# Single and paired swaps in an antibody Fv against a ribosome hibernation promoting factor

The target was the ribosome hibernation promoting factor from Cellvibrionales, possibly one domain of it.

Target sequence: MQINITGHHVEITDAIRDAVNAKMEKIQQQFPDVASIHVIATVEKHEQIAEASTHYLGQDVSAKAKAGDLYQAINEMTSKLTSLMKRQKEKVKSHSHEKPLAVEEIATETEIEIEQD

Starting antibody Fv, with each chain numbered sequentially from its first residue: VH: DVQLQESGPSLVKPSQTLSLTCSVTGDSVTSGSWSWIRKFPGNRLEYMGYVFSTGFPNYNPSLKSRISITRDTSKNQYYLDLNSVTTEDTATYYCANHPFDYWGQGTLVTVSA VL: DIVLTQSPATLSVTPGNSVSLSCRASQSIIKVLHWYQQKSHESPRLLIKFASQSLSGIPSRFSGSGSGTDFTLSINSVETEDFGMYFCQQTFTGTTTFGGGTKLEIK

This is the structural model for those sequences.
Amino acid sequence: MQINITGHHVEITDAIRDAVNAKMEKIQQQFPDVASIHVIATVEKHEQIAEASTHYLGQDVSAKAKAGDLYQAINEMTSKLTSLMKRQKEKVKSHSHEKPLAVEEIATETEIEIEQD
Amino acid sequence: DVQLQESGPSLVKPSQTLSLTCSVTGDSVTSGSWSWIRKFPGNRLEYMGYVFSTGFPNYNPSLKSRISITRDTSKNQYYLDLNSVTTEDTATYYCANHPFDYWGQGTLVTVSA
Amino acid sequence: DIVLTQSPATLSVTPGNSVSLSCRASQSIIKVLHWYQQKSHESPRLLIKFASQSLSGIPSRFSGSGSGTDFTLSINSVETEDFGMYFCQQTFTGTTTFGGGTKLEIK
């Protein structure tokens, strides 16, 4: 699995890289079909932001978290990403008839793709 | 209501760079993933690549040495650059979201001396 | 690369009859396969996603089935507006691929 890390208003130090890599390798262990994950770390005046995106089982998935500490933001973002990927894994690998992911349903319910609180 | 529209030249000479623009309305290029697909004479479709909501690209390996997909978030546009074209790059080029619910109308690009 | 093989290449049918179009993947893609219709001078139109999920605005005569490597698009009681090209697509990998297409034409 390839992990790409970008910093916005923050230098990606070895410590940040190691923390992100550790979290994303845990993701790969749980979701082995993931080929790459793209992570953005952003530092702003009053908050630090972690965002990740990946392609998983036919869906582009992303998660974002804000915290006062970048490592906390990375942890929270990883938790959100894991939840979204777990939902996608269940949806695709289920043996039962699933409800369609109609464009209309996706637009109104918003639980699968880009964001989640 | 998402709409996509391709624009660019209809004729490009061999060895030049093919450059196309996709204008997106009804959604932001930063809130989704956006792709380029082409259809050759004879009705074969080829995925070329896409750009993630984060701006990171994913390219078809067969094109990776020649392709670039970028975006301008202030104009809400994304772009295709295909270098060193040959007559075999003659095709109808489509922009589309990813995964592929909305497609542009397509633009025919002919590569000819 | 995951190769998608569509058959037949051309299918001639009288309106009112039912048809099935085949798509076979070179490896298992679970059910991460989508079907498109493309009529002359139009953009592709998504008909079915994830092998069998129906979409609003698509006539109910279109249905999909299969998983793993073998997938089928079924059209019950073909109408004159259904003639055109049909493509399958896998998005199991980030480098997505399309099948070669099946042309549905009037007999």
């Amino acid at each position: 699995m390839q992990i790409n890390i970008t910093g916005h208003h923050v230098e990606i130090t070895d410590a940040i890289r190691d923390a992100v890599n550790a979290k994303m390798e845990k993701i790969q262990q749980q979701f082995p079909d993931v080929a790459s994950i793209h992570v953005i770390a952003t530092v702003e005046k009053h908050e630090q932001i972690a965002e990740a995106s990946t392609h998983y089982l036919g869906q582009d998935v992303s998660a974002k978290a804000k915290a006062g500490d970048l490592y906390q933001a990375i942890n929270e973002m990883t938790s959100k990403l894991t939840s979204l990927m777990k939902r996608q894994k269940e949806k695709v690998k289920s043996h039962s008839h699933e409800k369609p992911l109609a464009v209309e349903e996706i637009a109104t319910e918003t639980e699968i793709e880009i964001e989640q609180d | 209501d998402v709409q996509l529209q391709e624009s660019g030249p209809s004729l490009v000479k061999p060895s030049q760079t093919l450059s196309l623009t996709c204008s997106v309305t009804g959604d932001s290029v930063t809130s989704g993933s956006w792709s380029w697909i082409r259809k050759f004479p004879g009705n074969r479709l080829e995925y070329m690549g896409y750009v993630f909501s984060t701006g990171f690209p994913n390219y078809n390996p067969s094109l990776k040495s020649r392709i670039s997909i970028t975006r301008d978030t202030s104009k809400n546009q994304y772009y295709l650059d295909l270098n060193s074209v040959t007559t075999e790059d003659t095709a109808t080029y489509y922009c589309a979201n990813h995964p592929f619910d909305y497609w542009g109308q397509g633009t025919l690009v002919t590569v000819s001396a | 690369d995951i190769v998608l093989t569509q058959s037949p290449a051309t299918l001639s049918v009288t309106p009112g009859n039912s048809v099935s179009l085949s798509c076979r993947a070179s490896q298992s893609i679970i059910k991460v396969l989508h079907w498109y219709q493309q009529k002359s001078h139009e953009s592709p139109r998504l008909l079915i996603k994830f092998a069998s999920q129906s979409l609003s605005g698509i006539p109910s005569r279109f249905s999909g089935s299969g998983s793993g490597t073998d997938f089928t698009l079924s059209i019950n009681s073909v109408e004159t507006e259904d003639f055109g090209m049909y493509f399958c697509q896998q998005t199991f990998t980030g480098t997505t691929t399309f099948g070669g297409g099946t042309k549905l034409e009037i007999k």

All structures and all changes in binding described here were computed by a model; none was measured.

## 1. L:L55V

L:L55V was swapped into the starting design, and the predicted change in binding to the target was essentially none. The starting design therefore remained the best design so far. L:Leu55, in CDR-L2, had no steady contact with the target, and L:Val55 made none either. Elsewhere, L:Phe92 came to pack on the target's Asp33 while L:Phe50 lost its packing on Gly58. The swap exchanged one aliphatic side chain for a slightly smaller one away from the main contacts, which probably explains the small effect.

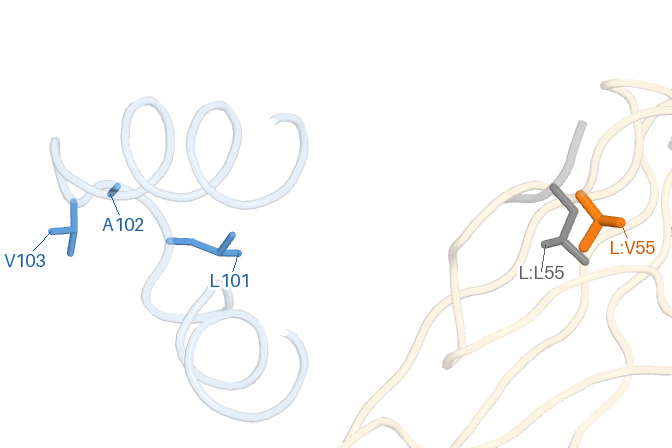
Close-up of L:L55V, with the old side chain in gray, the new one in orange and the target's Leu101, Ala102 and Val103 in blue. These views use one predicted model apiece and draw its polar contacts as dashes; only those that persist from model to model count as bonds in the text.

## 2. H:Y50I

For the H:Y50I mutant, the interface with the target was predicted to bind far worse, and the swap was not kept. H:Tyr50, in CDR-H2, had packed on the target's Asp60. With isoleucine the model settled on no reliable pose, so no new contacts could be read. A likely reason is that isoleucine, aliphatic and without a polar group, was a poor partner for an acidic side chain.

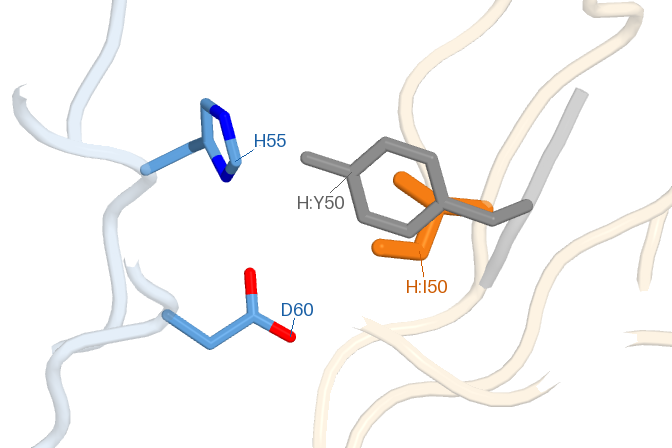
Close-up of H:Y50I, with the target's His55 and Asp60.

## 3. H:S31N

The model assessed H:S31N, and the mutant was expected to perform like the best design so far, which stayed unchanged. H:Ser31, in CDR-H1, had only grazed the target's Ile114, and H:Asn31 made no steady contact at all. One small polar residue had replaced another at the edge of the interface, so there was probably little to gain or lose.

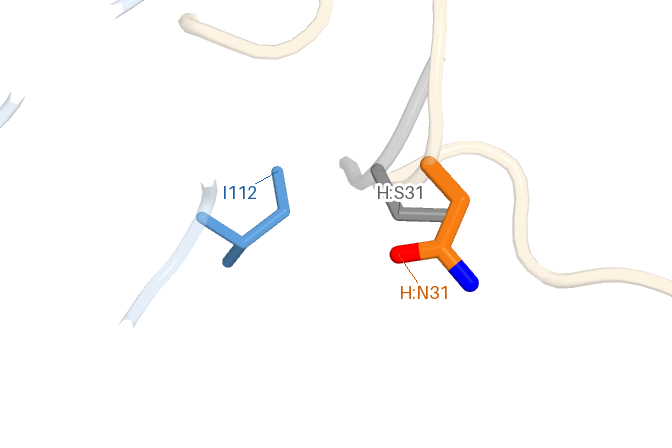
Close-up of H:S31N, with the target's Ile112.

## 4. H:F52N and L:V32L

With H:F52N and L:V32L introduced together, predicted binding of the target deteriorated greatly, and neither swap was carried forward. H:Phe52, in CDR-H2, had packed on the target's His38, Ser53 and Thr54, while L:Val32, in CDR-L1, had packed on Leu57. The double mutant gave no pose that could be trusted, so the fate of these contacts was unknown. Asparagine offers far less nonpolar surface than phenylalanine, which may have contributed, but the pair was never separated and the blame could not be assigned.

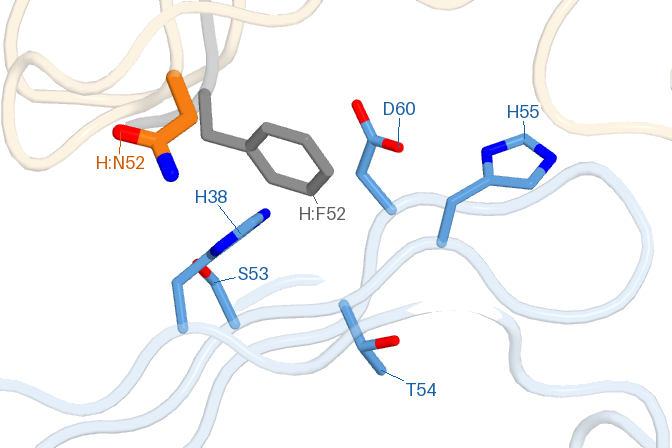
Close-up of H:F52N, the variant laid onto the earlier design's pose, with the target's His38, Ser53, Thr54, His55 and Asp60.

## 5. L:F50D

Engineered into the best design so far, L:F50D was predicted to loosen binding to the target severely, and it was dropped. L:Phe50, in CDR-L2, had packed on the target's Gly58 and Val92. The aspartate mutant yielded no dependable pose. The probable cause was the loss of a large nonpolar side chain: a short, charged one is ill suited to lying against valine.

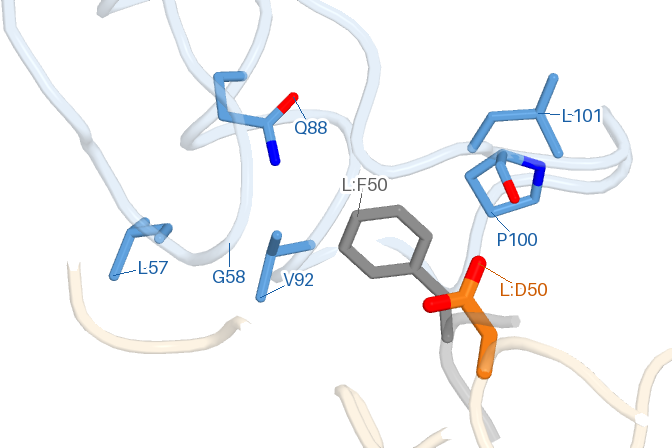
Close-up of L:F50D, with the target's Leu57, Gly58, Gln88, Val92, Pro100 and Leu101.

## 6. H:F56R

H:F56R was the next swap, and the predicted direction of binding was downward, by a clear margin. The best design so far was again retained. H:Phe56, in CDR-H2, had packed on the target's Asn4 and His38; H:Arg56 kept only His38. The pose also shifted. H:Ser33 lost its hydrogen bond to Asp60, and H:Phe52 lost its packing on His38 and Ser53. In return, L:Phe92 packed on Asp33, and the backbone of L:Thr93 hydrogen-bonded to His55. These gains evidently did not compensate in the model, perhaps because a charged, flexible side chain was a poor stand-in for an aromatic ring.

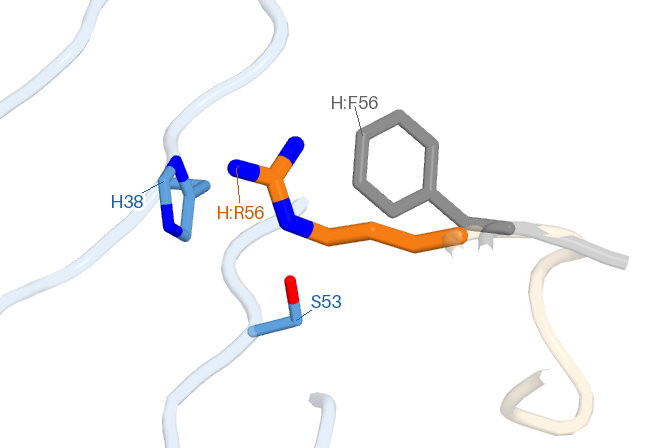
Close-up of H:F56R, the old binder laid onto the new pose, with the target's His38 and Ser53.

## 7. L:Q53T

For the L:Q53T mutant, the interface was predicted to bind no differently, and the best design so far stood. L:Gln53, in CDR-L2, had no steady contact with the target, and L:Thr53 found none. Both side chains are polar and uncharged, so the swap probably brought nothing new to this part of the interface.

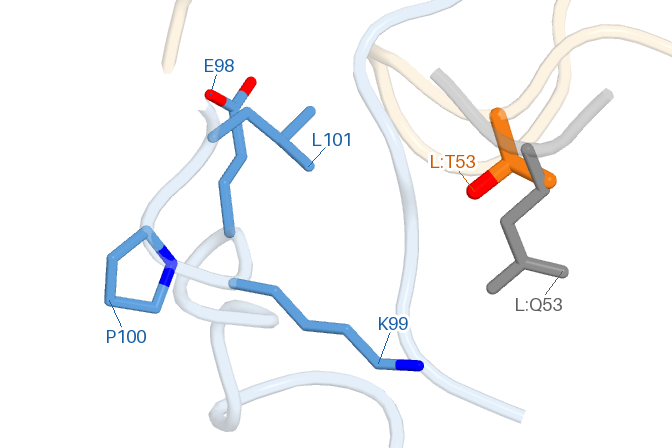
Close-up of L:Q53T, with the target's Glu98, Lys99, Pro100 and Leu101.

## 8. L:Q53E

The model next assessed L:Q53E, at the same position, and the mutant was predicted to outperform the best design so far. It became the new best, and glutamate was carried forward. Where L:Gln53 had touched nothing steadily, L:Glu53 formed a salt bridge with the target's Lys91, and the pose shifted. The attraction between opposite charges is a plausible source of the gain, especially as uncharged threonine had made no difference here.

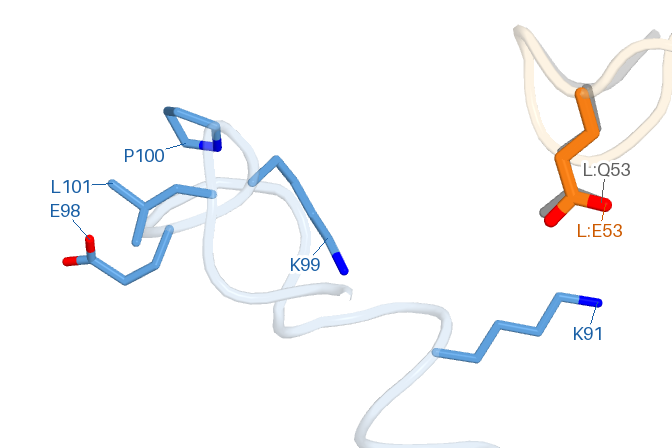
Close-up of L:Q53E, with the target's Lys91, Glu98, Lys99, Pro100 and Leu101.

## 9. H:F56Y

After H:F56Y, predicted binding of the target remained comparable, and H:Phe56 was kept. In the best design so far, H:Phe56 packed on the target's Asn4 and His38. H:Tyr56 still packed on His38 but lost Asn4, and the pose shifted. Tyrosine retains the aromatic ring that arginine had lacked, which may be why this swap was tolerated.

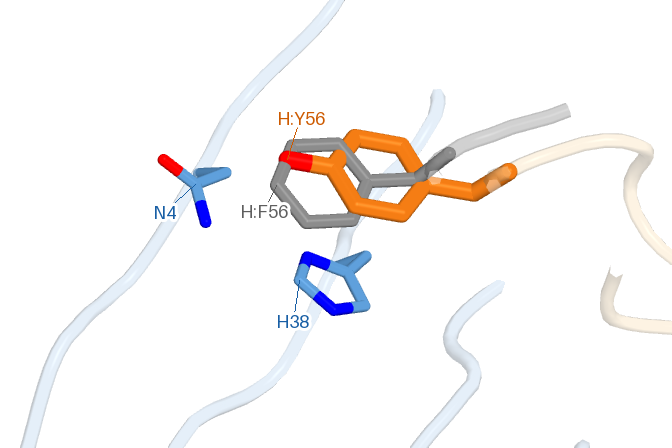
Close-up of H:F56Y, with the target's Asn4 and His38.

## 10. H:F56S

Engineered into the best design so far, H:F56S was predicted to loosen binding to the target drastically, and it was rejected. The phenylalanine's packing on the target's Asn4 and His38 could not be followed into the mutant, for which the model gave no convincing pose. Serine is small and polar, so the loss of the ring's bulk was the likely problem.

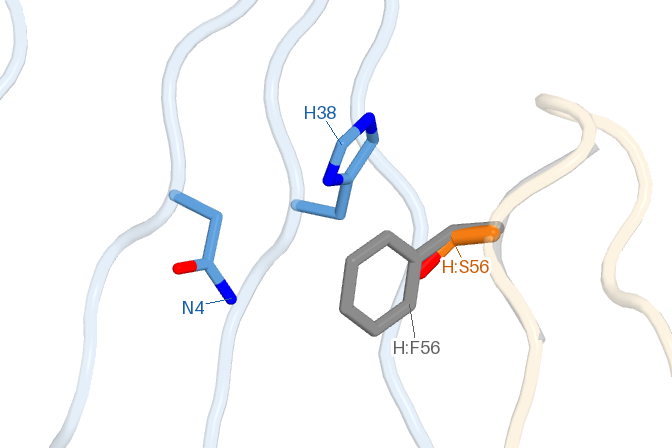
Close-up of H:F56S, the variant laid onto the earlier design's pose, with the target's Asn4 and His38.

## 11. H:H98N and L:K31Y

H:H98N and L:K31Y were swapped in together, and the predicted direction of binding was steeply downward. Neither was retained. H:His98, in CDR-H3, had hydrogen-bonded to the target's Asp60. L:Lys31, in CDR-L1, had packed on Val92, and its side chain had hydrogen-bonded to the backbone of Lys91. No firm pose emerged for the double mutant. Tyrosine lacks lysine's positive charge, but this mutant alone could not show which swap did the damage.

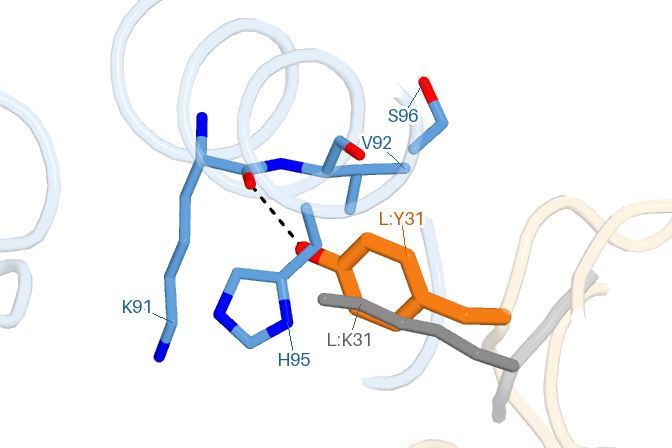
Close-up of L:K31Y, with the target's Lys91, Val92, His95 and Ser96.

## 12. H:S33N

For the H:S33N mutant, the interface was predicted to bind worse, so H:Ser33 stayed in the best design so far. Both H:Ser33, in CDR-H1, and H:Asn33 hydrogen-bonded to the target's Asp60, so that contact did not explain the drop. The pose did shift, and asparagine's greater size may have been harder to accommodate.

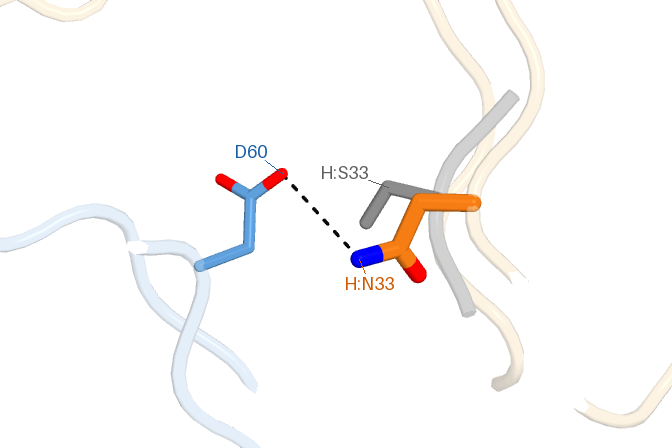
Close-up of H:S33N, with the target's Asp60.

## 13. H:Y50H and L:K31R

The model assessed H:Y50H together with L:K31R, and the double mutant was predicted to outperform the best design so far. Both swaps were carried forward in a new best. H:His50 kept the hydrogen bond to, and the packing on, the target's Asp60 that H:Tyr50 had made. L:Arg31 still packed on Val92 and hydrogen-bonded through its side chain to the backbone of Lys91, and it added the backbone of Val92 and packing on His95. Some contacts disappeared: H:Thr54 no longer packed on Ile40 and Glu51, and H:His98 lost its hydrogen bond to Asp60. Both new side chains preserved polar character where it had been in use, but the gain could not be divided between them.

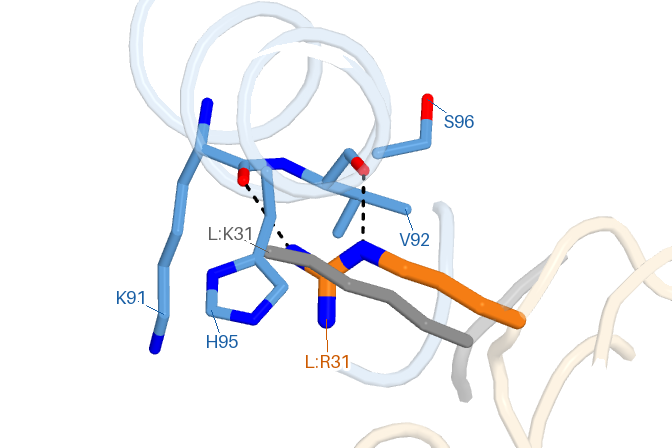
Close-up of L:K31R, with the target's Lys91, Val92, His95 and Ser96.

## 14. L:R31K

With L:R31K, which restored lysine while leaving H:His50 in place, predicted binding remained comparable, and L:Arg31 was kept. The arginine's contacts with the target's Lys91 and Val92 gave way to a side-chain hydrogen bond from L:Lys31 to the backbone of His95, with packing on His95 and Ser96. Both side chains are long and positively charged, which probably made them interchangeable. The result hinted that H:Y50H had supplied much of the preceding gain, without proving it.

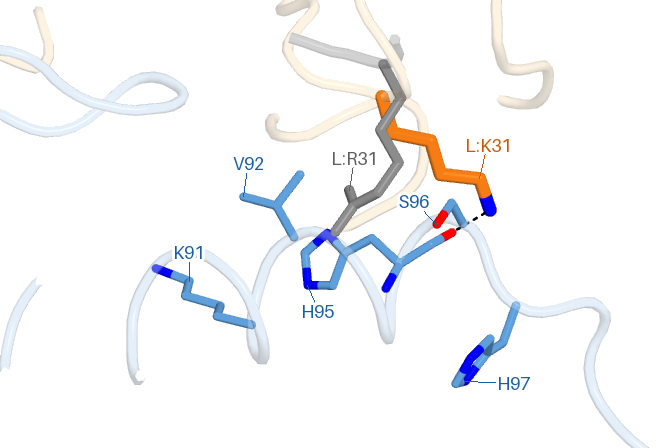
Close-up of L:R31K, with the target's Lys91, Val92, His95, Ser96 and His97.

## 15. L:F50L

Engineered into the best design so far, L:F50L was predicted to preserve binding to the target, and L:Phe50 was retained. The phenylalanine had packed on the target's Val92; L:Leu50 packed on Lys91 instead. L:Lys49 also came close to Lys91, an unfavorable pairing of like charges. Leucine is still large and nonpolar, unlike the aspartate tried earlier, and this may be why it was tolerated.

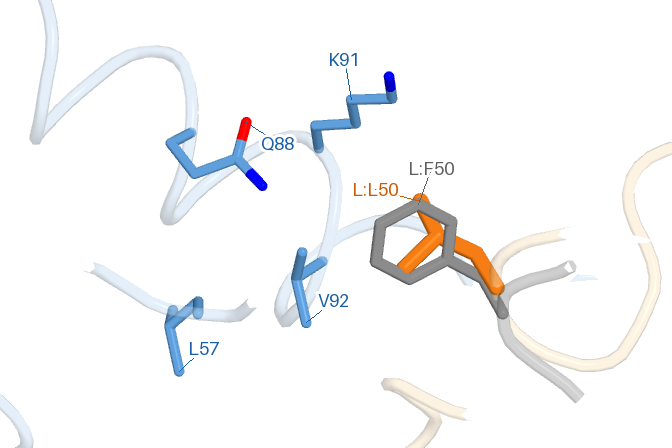
Close-up of L:F50L, with the target's Leu57, Gln88, Lys91 and Val92.

## 16. L:F50A and L:F92R

L:F50A and L:F92R were combined, and the predicted direction of binding was downward, by a clear margin. The best design so far was unchanged. L:Ala50 had no steady contact, whereas L:Phe50 had packed on the target's Val92. L:Phe92, in CDR-L3, had packed on Asp33 and Leu57; L:Arg92 formed a salt bridge with Asp33 instead. The new charge pairing apparently did not offset the nonpolar contact lost across the two sites, although their separate effects remained unknown.

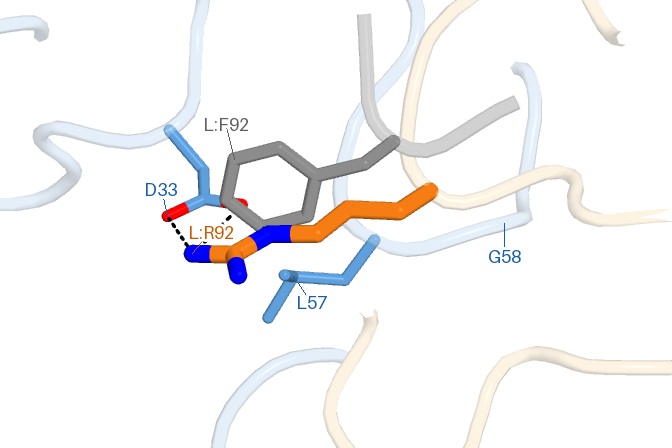
Close-up of L:F92R, with the target's Asp33, Leu57 and Gly58.

## 17. H:H98N

For the H:H98N mutant, now tested alone, the interface was predicted to bind better, and the swap entered a new best design. H:His98 had packed on the target's Asp60, while H:Asn98 scarcely met it. The contacts therefore did not explain the gain. The same swap had been part of the failed pair with L:K31Y, which cast suspicion on the tyrosine, though the rest of the design had also changed since then.

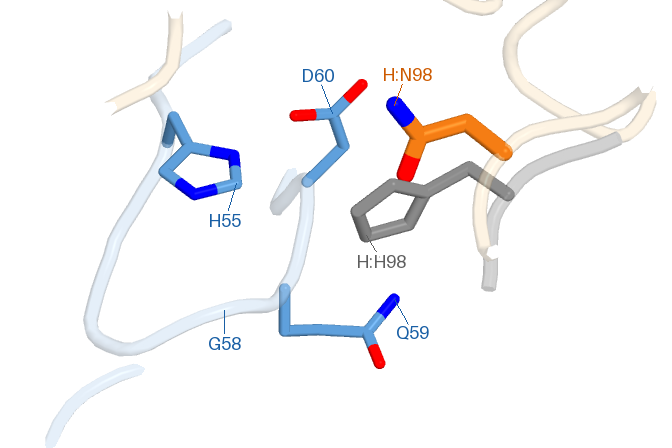
Close-up of H:H98N, with the target's His55, Gly58, Gln59 and Asp60.

## The final design

The last mutant was the overall best. It carried H:Y50H, H:H98N, L:K31R and L:Q53E, and was predicted to bind far better than the starting design. The model was confident of its interface, but whether it truly binds is unknown.

Final sequence: VH: DVQLQESGPSLVKPSQTLSLTCSVTGDSVTSGSWSWIRKFPGNRLEYMGHVFSTGFPNYNPSLKSRISITRDTSKNQYYLDLNSVTTEDTATYYCANNPFDYWGQGTLVTVSA VL: DIVLTQSPATLSVTPGNSVSLSCRASQSIIRVLHWYQQKSHESPRLLIKFASESLSGIPSRFSGSGSGTDFTLSINSVETEDFGMYFCQQTFTGTTTFGGGTKLEIK

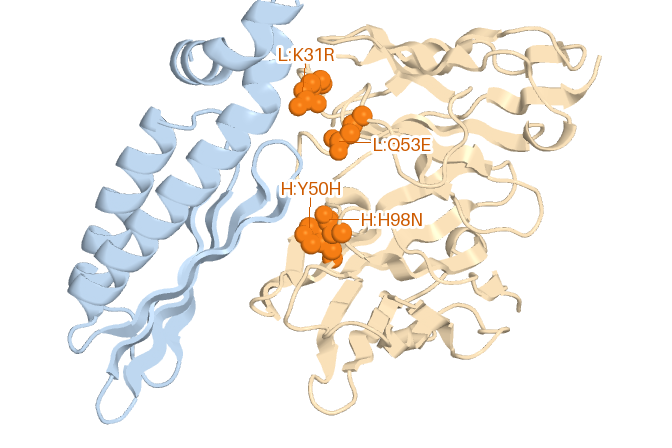
The whole final complex, with the target in pale blue, the binder in pale orange and the side chains that differ from the start as orange spheres.

## What this target wants from a binder

The predictions favored small or polar heavy-chain residues around the target's Asp60. Serine at H:33 outdid asparagine, and H:50 suited tyrosine or histidine but not isoleucine. At H:98, asparagine was preferred in the later design, for reasons the contacts did not reveal.

Near His38, H:56 called for an aromatic ring: phenylalanine and tyrosine were equivalent, arginine was worse and serine much worse. H:Phe52, which lay against Ser53, Thr54 and Asp60 in the final model, is best kept aromatic, though its only replacement was tested alongside another swap.

On the light chain, L:50 needed a large nonpolar side chain beside Val92 and Lys91. Leucine matched phenylalanine, aspartate failed, and alanine fared poorly only in combination. L:31 suited a long, positively charged residue reaching the backbone of the 91–95 stretch; tyrosine there is doubtful but was never isolated. Glutamate at L:53 was favored over glutamine, probably through Lys91, although that salt bridge was not among the final model's main contacts. L:Val32 and L:Phe92, which covered Leu57, are sensibly left alone, since their replacements were tested only in losing pairs. The backbone of L:Thr91 also hydrogen-bonded to His55 and Gly58, so that loop's shape deserves care.

The predictions advised against aliphatic residues facing Asp60, and against small or charged replacements for the aromatic residues at H:56 and L:50. Conservative swaps at L:55 and H:31 made little difference, so effort is better spent elsewhere.